# Design review: a minibinder against peptide deformylase

A metal-binding cysteine marks this site on bacterial peptide deformylase, the enzyme that removes the formyl group from newly made proteins.

Target sequence: MPVRKIVTYGQSVLEKMADPVREIDGEIIELARDMVLTMHAAPGIGLAAPQVNVSKRVITVDLSVGENPDDLIILVNPELLETDGEEVSEEGCLSVPGIHENVKRPARVRIKGLDLKGKEKVIDATGQLARVFCHEVDHINGRLFIEKLSPLKKALVKKKLKKERPTGGRE

Starting binder sequence: SLSPRQRYLIERAYENFLKKRERIIRKFREGKLSLKEFKERLRELEEFYRKKVEEFRSGKQYF

The two are predicted to dock like this:
Amino acid sequence: MPVRKIVTYGQSVLEKMADPVREIDGEIIELARDMVLTMHAAPGIGLAAPQVNVSKRVITVDLSVGENPDDLIILVNPELLETDGEEVSEEGCLSVPGIHENVKRPARVRIKGLDLKGKEKVIDATGQLARVFCHEVDHINGRLFIEKLSPLKKALVKKKLKKERPTGGRE
Amino acid sequence: SLSPRQRYLIERAYENFLKKRERIIRKFREGKLSLKEFKERLRELEEFYRKKVEEFRSGKQYF
């Protein structure tokens, strides 16, 4: 399957709690494969199914963006079990193009989910991996990272996004 | 001074650019594109590639 279209800020699918995956069938496997291709092509280090207009609890993460096959992580029905500490670092989102802002996240996370064979995985993560897991789990809970910004920064970001929308050209 | 990841992404982008350019050239040789369309598609491809390289050199990441 080819690269899928990434939906952006303003689309309702990004604001919903995504549905749990009840069965890992051919449709879910195809979705996950398309998500990996989409993430790598963009490029991004993470992707959640709502970003490709599918309201399912599936995430992909790859800090190497396809360079190292061992870095690819696919989780179905991911759940953060534990979080600890704080770090502030810059984030951007494929669904909020052109915006990069500092966001406070846990420094460490323990996350569980199913792989595509239905086997439970538990991953202890720190640093950028912990951050991307939090970012992707927010997506399946209907939250964009810009909601974590200060009111001033959020207002500035929303102003910039309105200016760049295809239908927003008054000039 | 590019990081290994930035270098990988730029190299990958260049390889993709070359593949797409070859497809455009092939279509022109086969008579499927006018000279005007051929020049326009090449210009668009070069601009797309230039923008990608600029983005990768900035070091910005998408989560």
């Amino acid at each position: 399957m080819p690269v899928r279209k990434i939906v952006t800020y303003g689309q309702s699918v990004l604001e919903k709690m995504a549905d749990p995956v009840r069965e890992i069938d051919g449709e879910i496997i195809e979705l996950a494969r398309d998500m990996v291709l989409t993430m790598h092509a963009a490029p991004g280090i993470g992707l959640a199914a709502p970003q490709v207009n599918v309201s399912k609890r599936v995430i992909t993460v790859d800090l190497s963006v396809g360079e190292n096959p061992d870095d690819l992580i696919i989780l179905v029905n991911p759940e953060l079990l534990e979080t600890d500490g704080e770090e502030v670092s810059e984030e951007g989102c494929l669904s909020v193009p052109g915006i990069h802002e500092n966001v406070k996240r846990p420094a460490r996370v323990r996350i569980k989910g199913l792989d595509l064979k239905g086997k439970e995985k538990v991953i202890d993560a720190t640093g950028q991996l912990a951050r991307v897991f939090c970012h992707e789990v927010d997506h399946i809970n209907g939250r964009l990272f810009i909601e974590k910004l200060s009111p001033l920064k959020k207002a500035l970001v929303k102003k910039k996004l309105k200016k760049e929308r295809p239908t927003g050209g008054r000039e | 001074s590019l990081s290994p990841r930035q270098r990988y992404l730029i190299e990958r982008a260049y390889e993709n650019f070359l593949k797409k350019r070859e497809r455009i050239i092939r279509k022109f040789r086969e008579g499927k594109l006018s000279l005007k369309e051929f020049k326009e598609r090449l210009r668009e491809l070069e601009e797309f590639y230039r923008k990608k390289v600029e983005e990768f050199r900035s070091g910005k990441q998408y989560f």

The 63-residue binder began with two helices and a C-terminal tail, whose Tyr62 lay against that cysteine, the target's Cys93. Each candidate was made from, and compared with, the best design so far, called the reference. All structures were computed, so every effect on binding is a prediction rather than a measurement.

## 1. K36E and K60R

With K36E and K60R, affinity was predicted to stay put. Position 36, in the second helix, made no lasting target contact with either side chain. In the tail, arginine preserved lysine's positive charge, its salt bridge to target Glu90 and its packing against target His100. The starting design remained the reference.

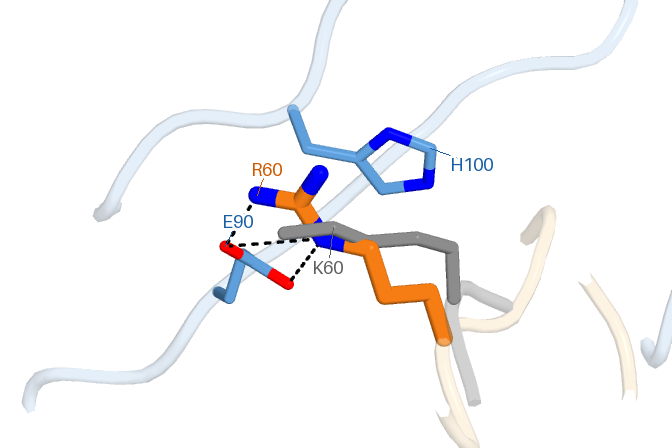
K60R beside target Glu90 and His100, with the old side chain gray, the new one orange and target residues blue. Dashes in these pictures mark polar contacts in a single prediction; the text counts only contacts that most of the models share.

## 2. Q61Y

For Q61Y, the predicted call was reduced binding. The tail's Gln61 had hydrogen-bonded to target Gln128 and, through its backbone, to target His100. The variant could not be placed reliably, leaving the cause uncertain, and the edit was dropped.

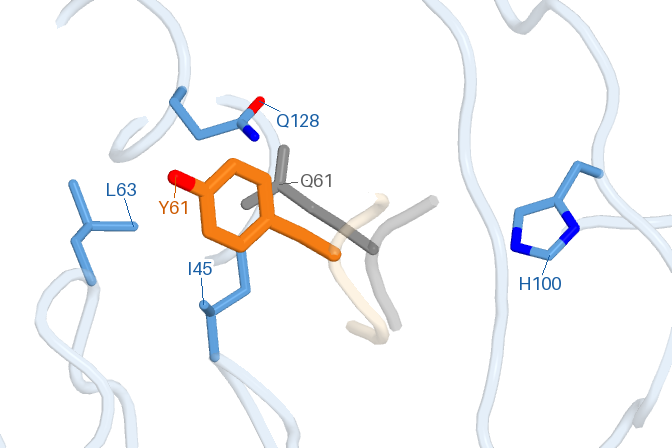
Q61Y with target Ile45, Leu63, His100 and Gln128.

## 3. E40R and K60R

The computed affinity of the E40R and K60R variant came out even with the reference. Binder position 40 stayed clear of the target, which probably explained why reversing its charge mattered little. Arg60 again reproduced lysine's contacts, and neither edit was kept.

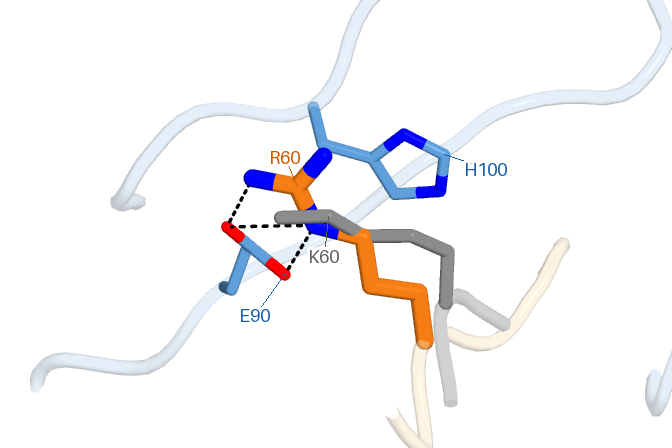
K60R with target Glu90 and His100.

## 4. F48I and K60R

The F48I and K60R variant looked like a better binder in the model and became the reference. In the second helix, Phe48 had made no consistent contact, whereas the smaller, branched Ile48 rested against target Ala41. Arg60 retained lysine's partners.

The binder also shifted. Its Leu9 moved from target Pro43 to Ser64, and its Arg12 exchanged a hydrogen bond to the target backbone at His40 for one at Glu67. Binder Ala13 replaced Tyr8 against that glutamate. Since K60R had been neutral in other pairings, F48I was the likelier cause, although it was not tested alone.

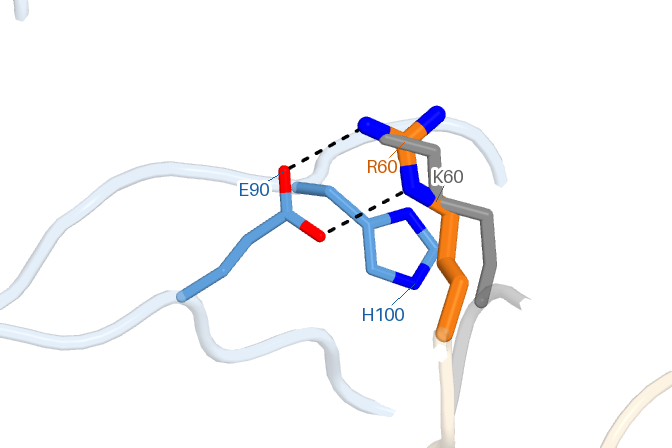
K60R, made alongside F48I, with target Glu90 and His100.

## 5. F63M

With F63M, affinity was expected to increase, and the edit was carried forward. The binder's terminal methionine kept phenylalanine's packing against target Ile45, Glu91, Arg131, Val132 and His135, and its backbone pairing with target Gly92. Its backbone gained a hydrogen bond to His135, while binder Gln61 lost its bond to target Gln128. A flexible hydrophobic side chain may have let the tail settle more comfortably than a rigid ring did.

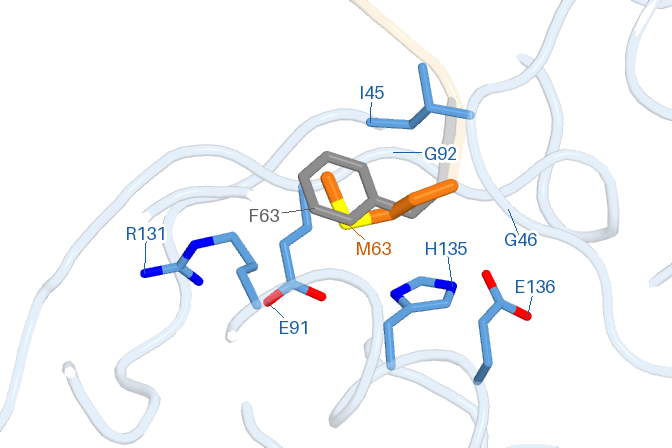
F63M among target Ile45, Glu91, Gly92, Arg131 and His135.

## 6. Y62M

The prediction for Y62M was no real change in binding. Methionine preserved the backbone pairing with target Ile45 and the packing against target Gly92, Cys93, Leu94 and His100. Tyrosine's hydrogen bond to target Gly98 disappeared, suggesting that it was dispensable. Binder Met63 traded its backbone bond to target His135 for one to Leu94. The reference kept Tyr62.

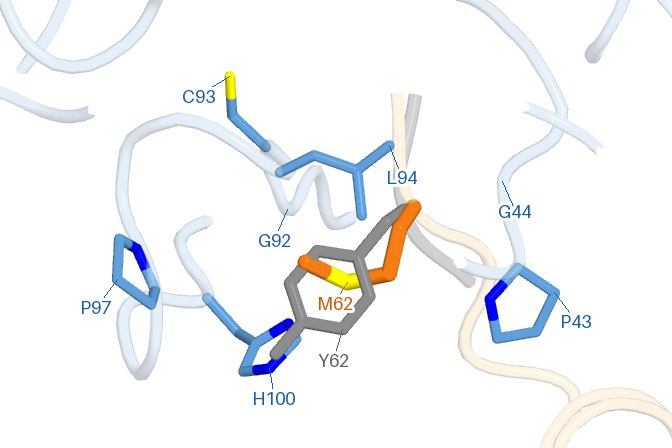
Y62M with target Gly92, Cys93, Leu94 and His100.

## 7. I48V and R60N

Set against the reference, the I48V and R60N variant came out behind in predicted affinity. Binder Val48 still reached target Ala41, but Asn60 only grazed target Glu90 and His100. Losing the salt bridge to a short, neutral side chain was a plausible cause, though the smaller valine may have contributed. Both edits were discarded.

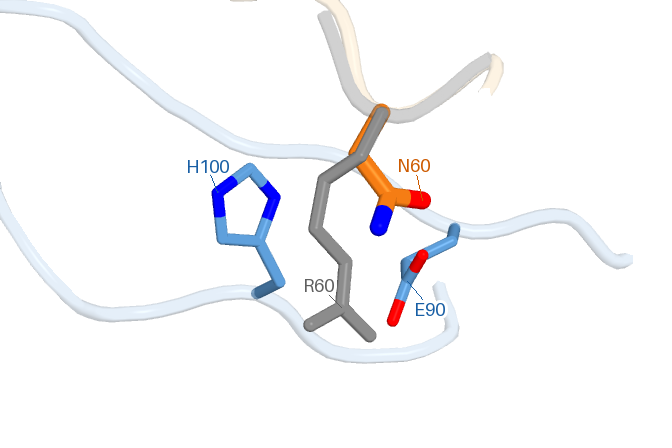
R60N with target Glu90 and His100.

## 8. L9F

The L9F variant looked like a far worse binder in the model and was set aside. Leu9, in the first helix, had sat against target Ser64. A bulky ring may not have fitted there, but no dependable pose emerged to support that explanation.

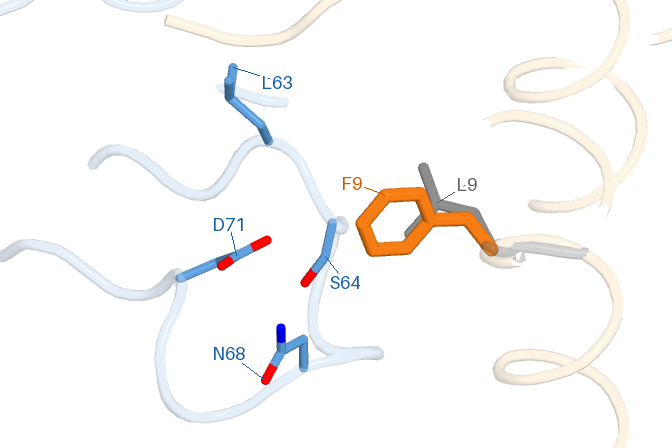
L9F laid onto the reference pose, with target Leu63, Ser64, Asn68 and Asp71.

## 9. E55M and Q61Y

With E55M and Q61Y, affinity was predicted to rise, and both edits entered the reference. In the second helix, Glu55 had touched target Pro43. Met55 reached target Val65 as well, offering a nonpolar side chain to a nonpolar patch. Binder Tyr61 kept glutamine's packing against target Ile45 and added backbone hydrogen bonds to target Gly92 and His100.

Q61Y alone had fared worse in the starting design. Either its partner edit or the intervening changes could have accounted for the difference.

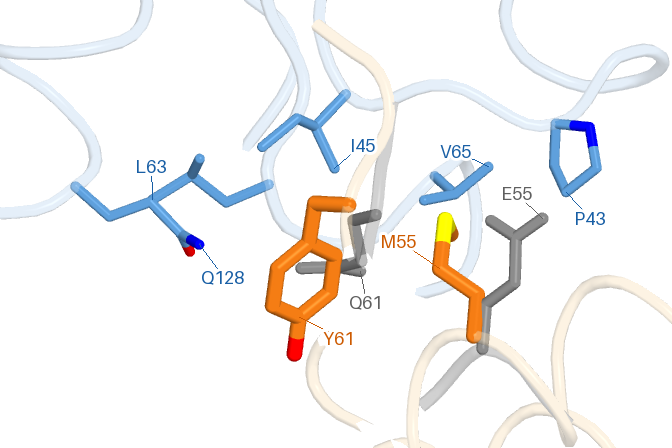
E55M and Q61Y with target Pro43, Ile45, Leu63, Val65 and Gln128.

## 10. K52R and R60A

For K52R with R60A, the predicted call was weaker binding, and neither was kept. Binder Lys52 had packed against target Pro43 and Val65, hydrogen-bonded to the latter's backbone and formed a salt bridge with target Glu67. Arginine retained all of this and added contacts with target His40. Binder Ala60 still touched target His100 but lost the bridge to Glu90, which may have outweighed any gain at position 52.

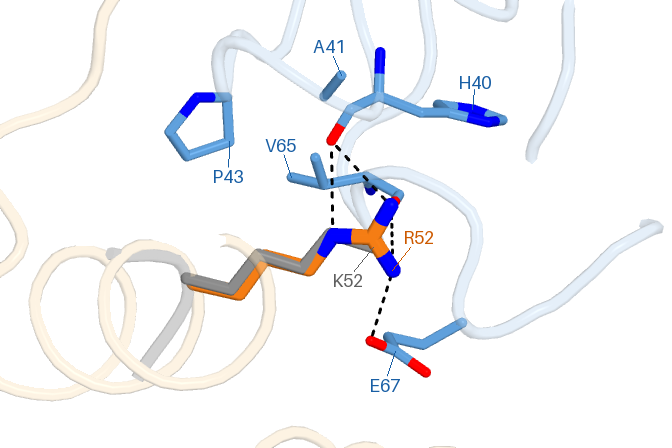
K52R with target His40, Ala41, Pro43, Val65 and Glu67.

## 11. R12H and N16Y

The modelled affinity of the R12H and N16Y variant fell far behind the reference. In the first helix, Arg12 had hydrogen-bonded to target Asn68 and the backbone of target Glu67, whereas the shorter histidine engaged only Glu67. Binder Asn16 had also bonded to that glutamate, which tyrosine scarcely reached. Binder Lys52 lost its packing against target Pro43. Disruption of the polar network probably mattered, but the two edits were not separated, and both were dropped.

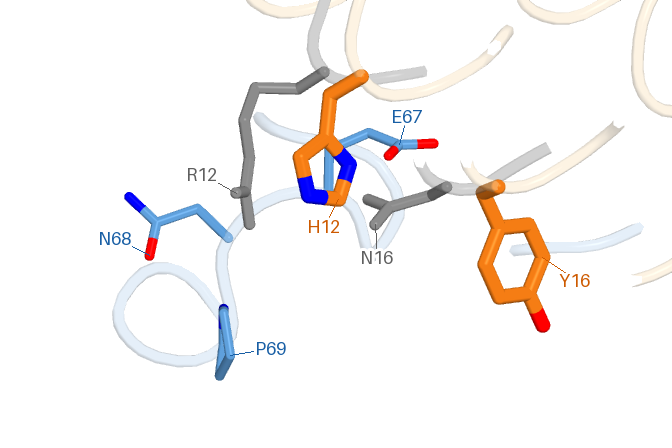
R12H and N16Y with target Glu67, Asn68 and Pro69.

## 12. F56V

The F56V variant looked like a weaker binder in the prediction. Phe56, late in the second helix, had covered target Ser64, Val65 and Glu67. Valine appeared too short to reach that loop, and a new contact between binder Met55 and target Gly44 evidently did not compensate. Phe56 stayed.

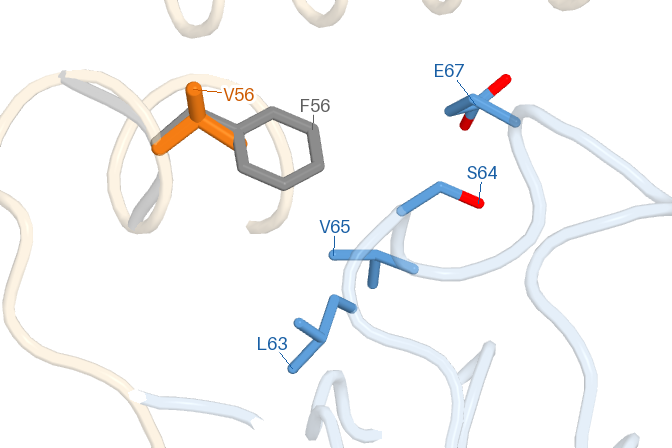
F56V with target Leu63, Ser64, Val65 and Glu67.

## 13. R60K

With R60K, affinity was expected to hold steady. Lysine maintained the salt bridge to target Glu90 and the packing against target His100. This isolated reversal suggested that either long, positive side chain served, and it strengthened the case for F48I in candidate 4. The reference kept Arg60.

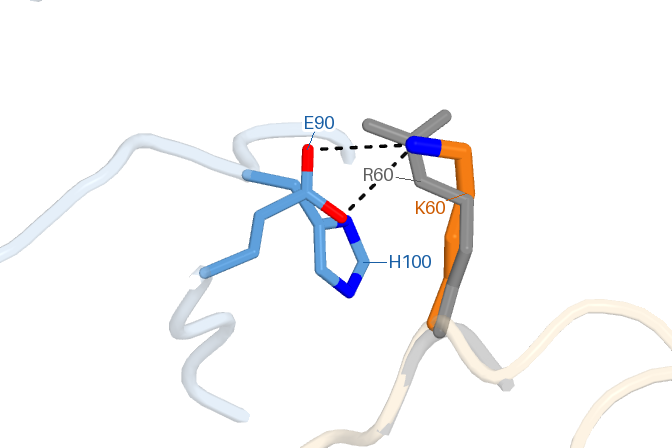
R60K with target Glu90 and His100.

## 14. Y61S

The computed verdict on Y61S was essentially unchanged binding. Serine retained the contacts with target Ile45 and His100, lost the backbone pairing with target Gly92 and hydrogen-bonded to target Gln128. Elsewhere, binder Arg60 gained packing against target Glu90, binder Met63 bonded to target Leu94, and binder Phe56 left target Ser64. The ring therefore seemed unnecessary, though Tyr61 was retained.

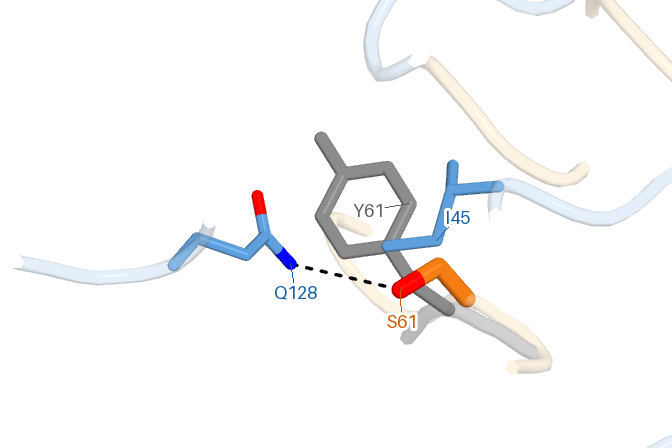
Y61S with target Ile45 and Gln128.

## 15. K52S and R60A

The predicted affinity of the K52S and R60A variant came out far behind, and the reference stood. Binder Ser52 only brushed target Pro43 and Val65, and the salt bridges to target Glu67 and Glu90 both vanished. Candidate 10 had carried the same R60A with a smaller penalty, which pointed to the value of a long, positive side chain at position 52.

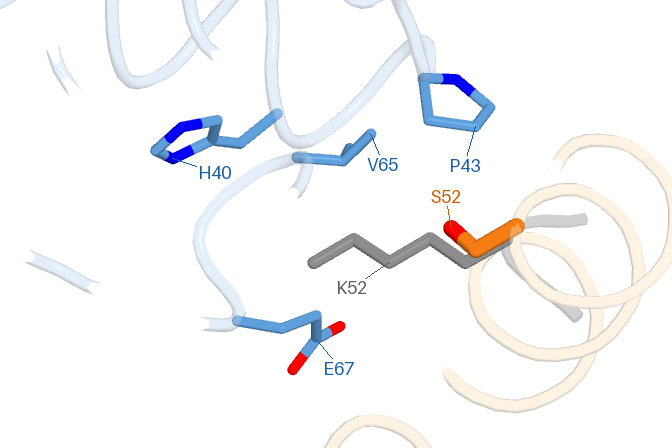
K52S with target His40, Pro43, Val65 and Glu67.

## 16. Y62M

On the updated reference, Y62M looked like neither a better nor a worse binder in the model. Methionine kept the backbone pairing with target Ile45 and the packing around Cys93, but left target His100. Binder Tyr61 lost both backbone bonds, and binder Met55 lost contact with target Val65. New backbone bonds from binder Met63 to target Gln51 and Leu94 may have offset those losses. The edit was not adopted.

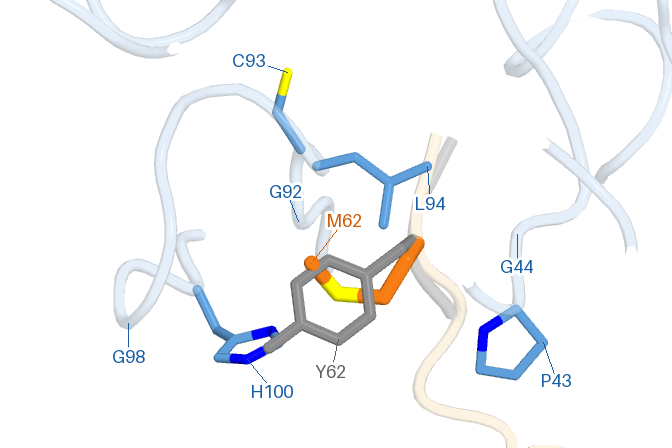
Y62M with target Gly92, Cys93, Leu94, Gly98 and His100.

## The resulting design and what the target favored

Candidate 9 was the best overall, carrying F48I, E55M, K60R, Q61Y and F63M. It was predicted to bind far better than the starting design, with a confidently modelled interface.

Final sequence: SLSPRQRYLIERAYENFLKKRERIIRKFREGKLSLKEFKERLRELEEIYRKKVEMFRSGRYYM

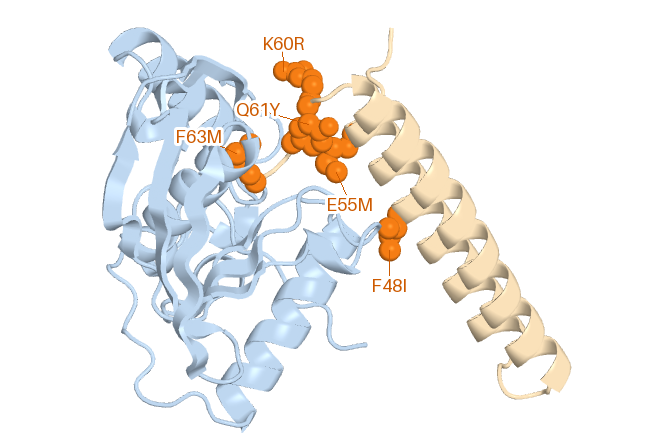
The final complex, with the target pale blue, the binder pale orange and side chains that differ from the start as orange spheres.

The predictions favored a tail that paired its backbone with target Ile45 and Gly92. Within that tail, they preferred methionine to phenylalanine at 63, accepted tyrosine or methionine at 62 and, in the final setting, tolerated tyrosine or serine at 61. Position 60 did best with lysine or arginine facing target Glu90.

On the binder's helices, they favored Ile48 against target Ala41, with Met55 and a large Phe56 over the patch around target Pro43 and Val65, although Met55 was never tested alone. Around target Glu67, they favored a long, positive side chain at binder position 52 and the hydrogen bonds of binder Arg12 and Asn16. The changes to avoid were phenylalanine at 9, the paired rings at 12 and 16, valine at 56, and combinations that put short, neutral residues at 52 or 60.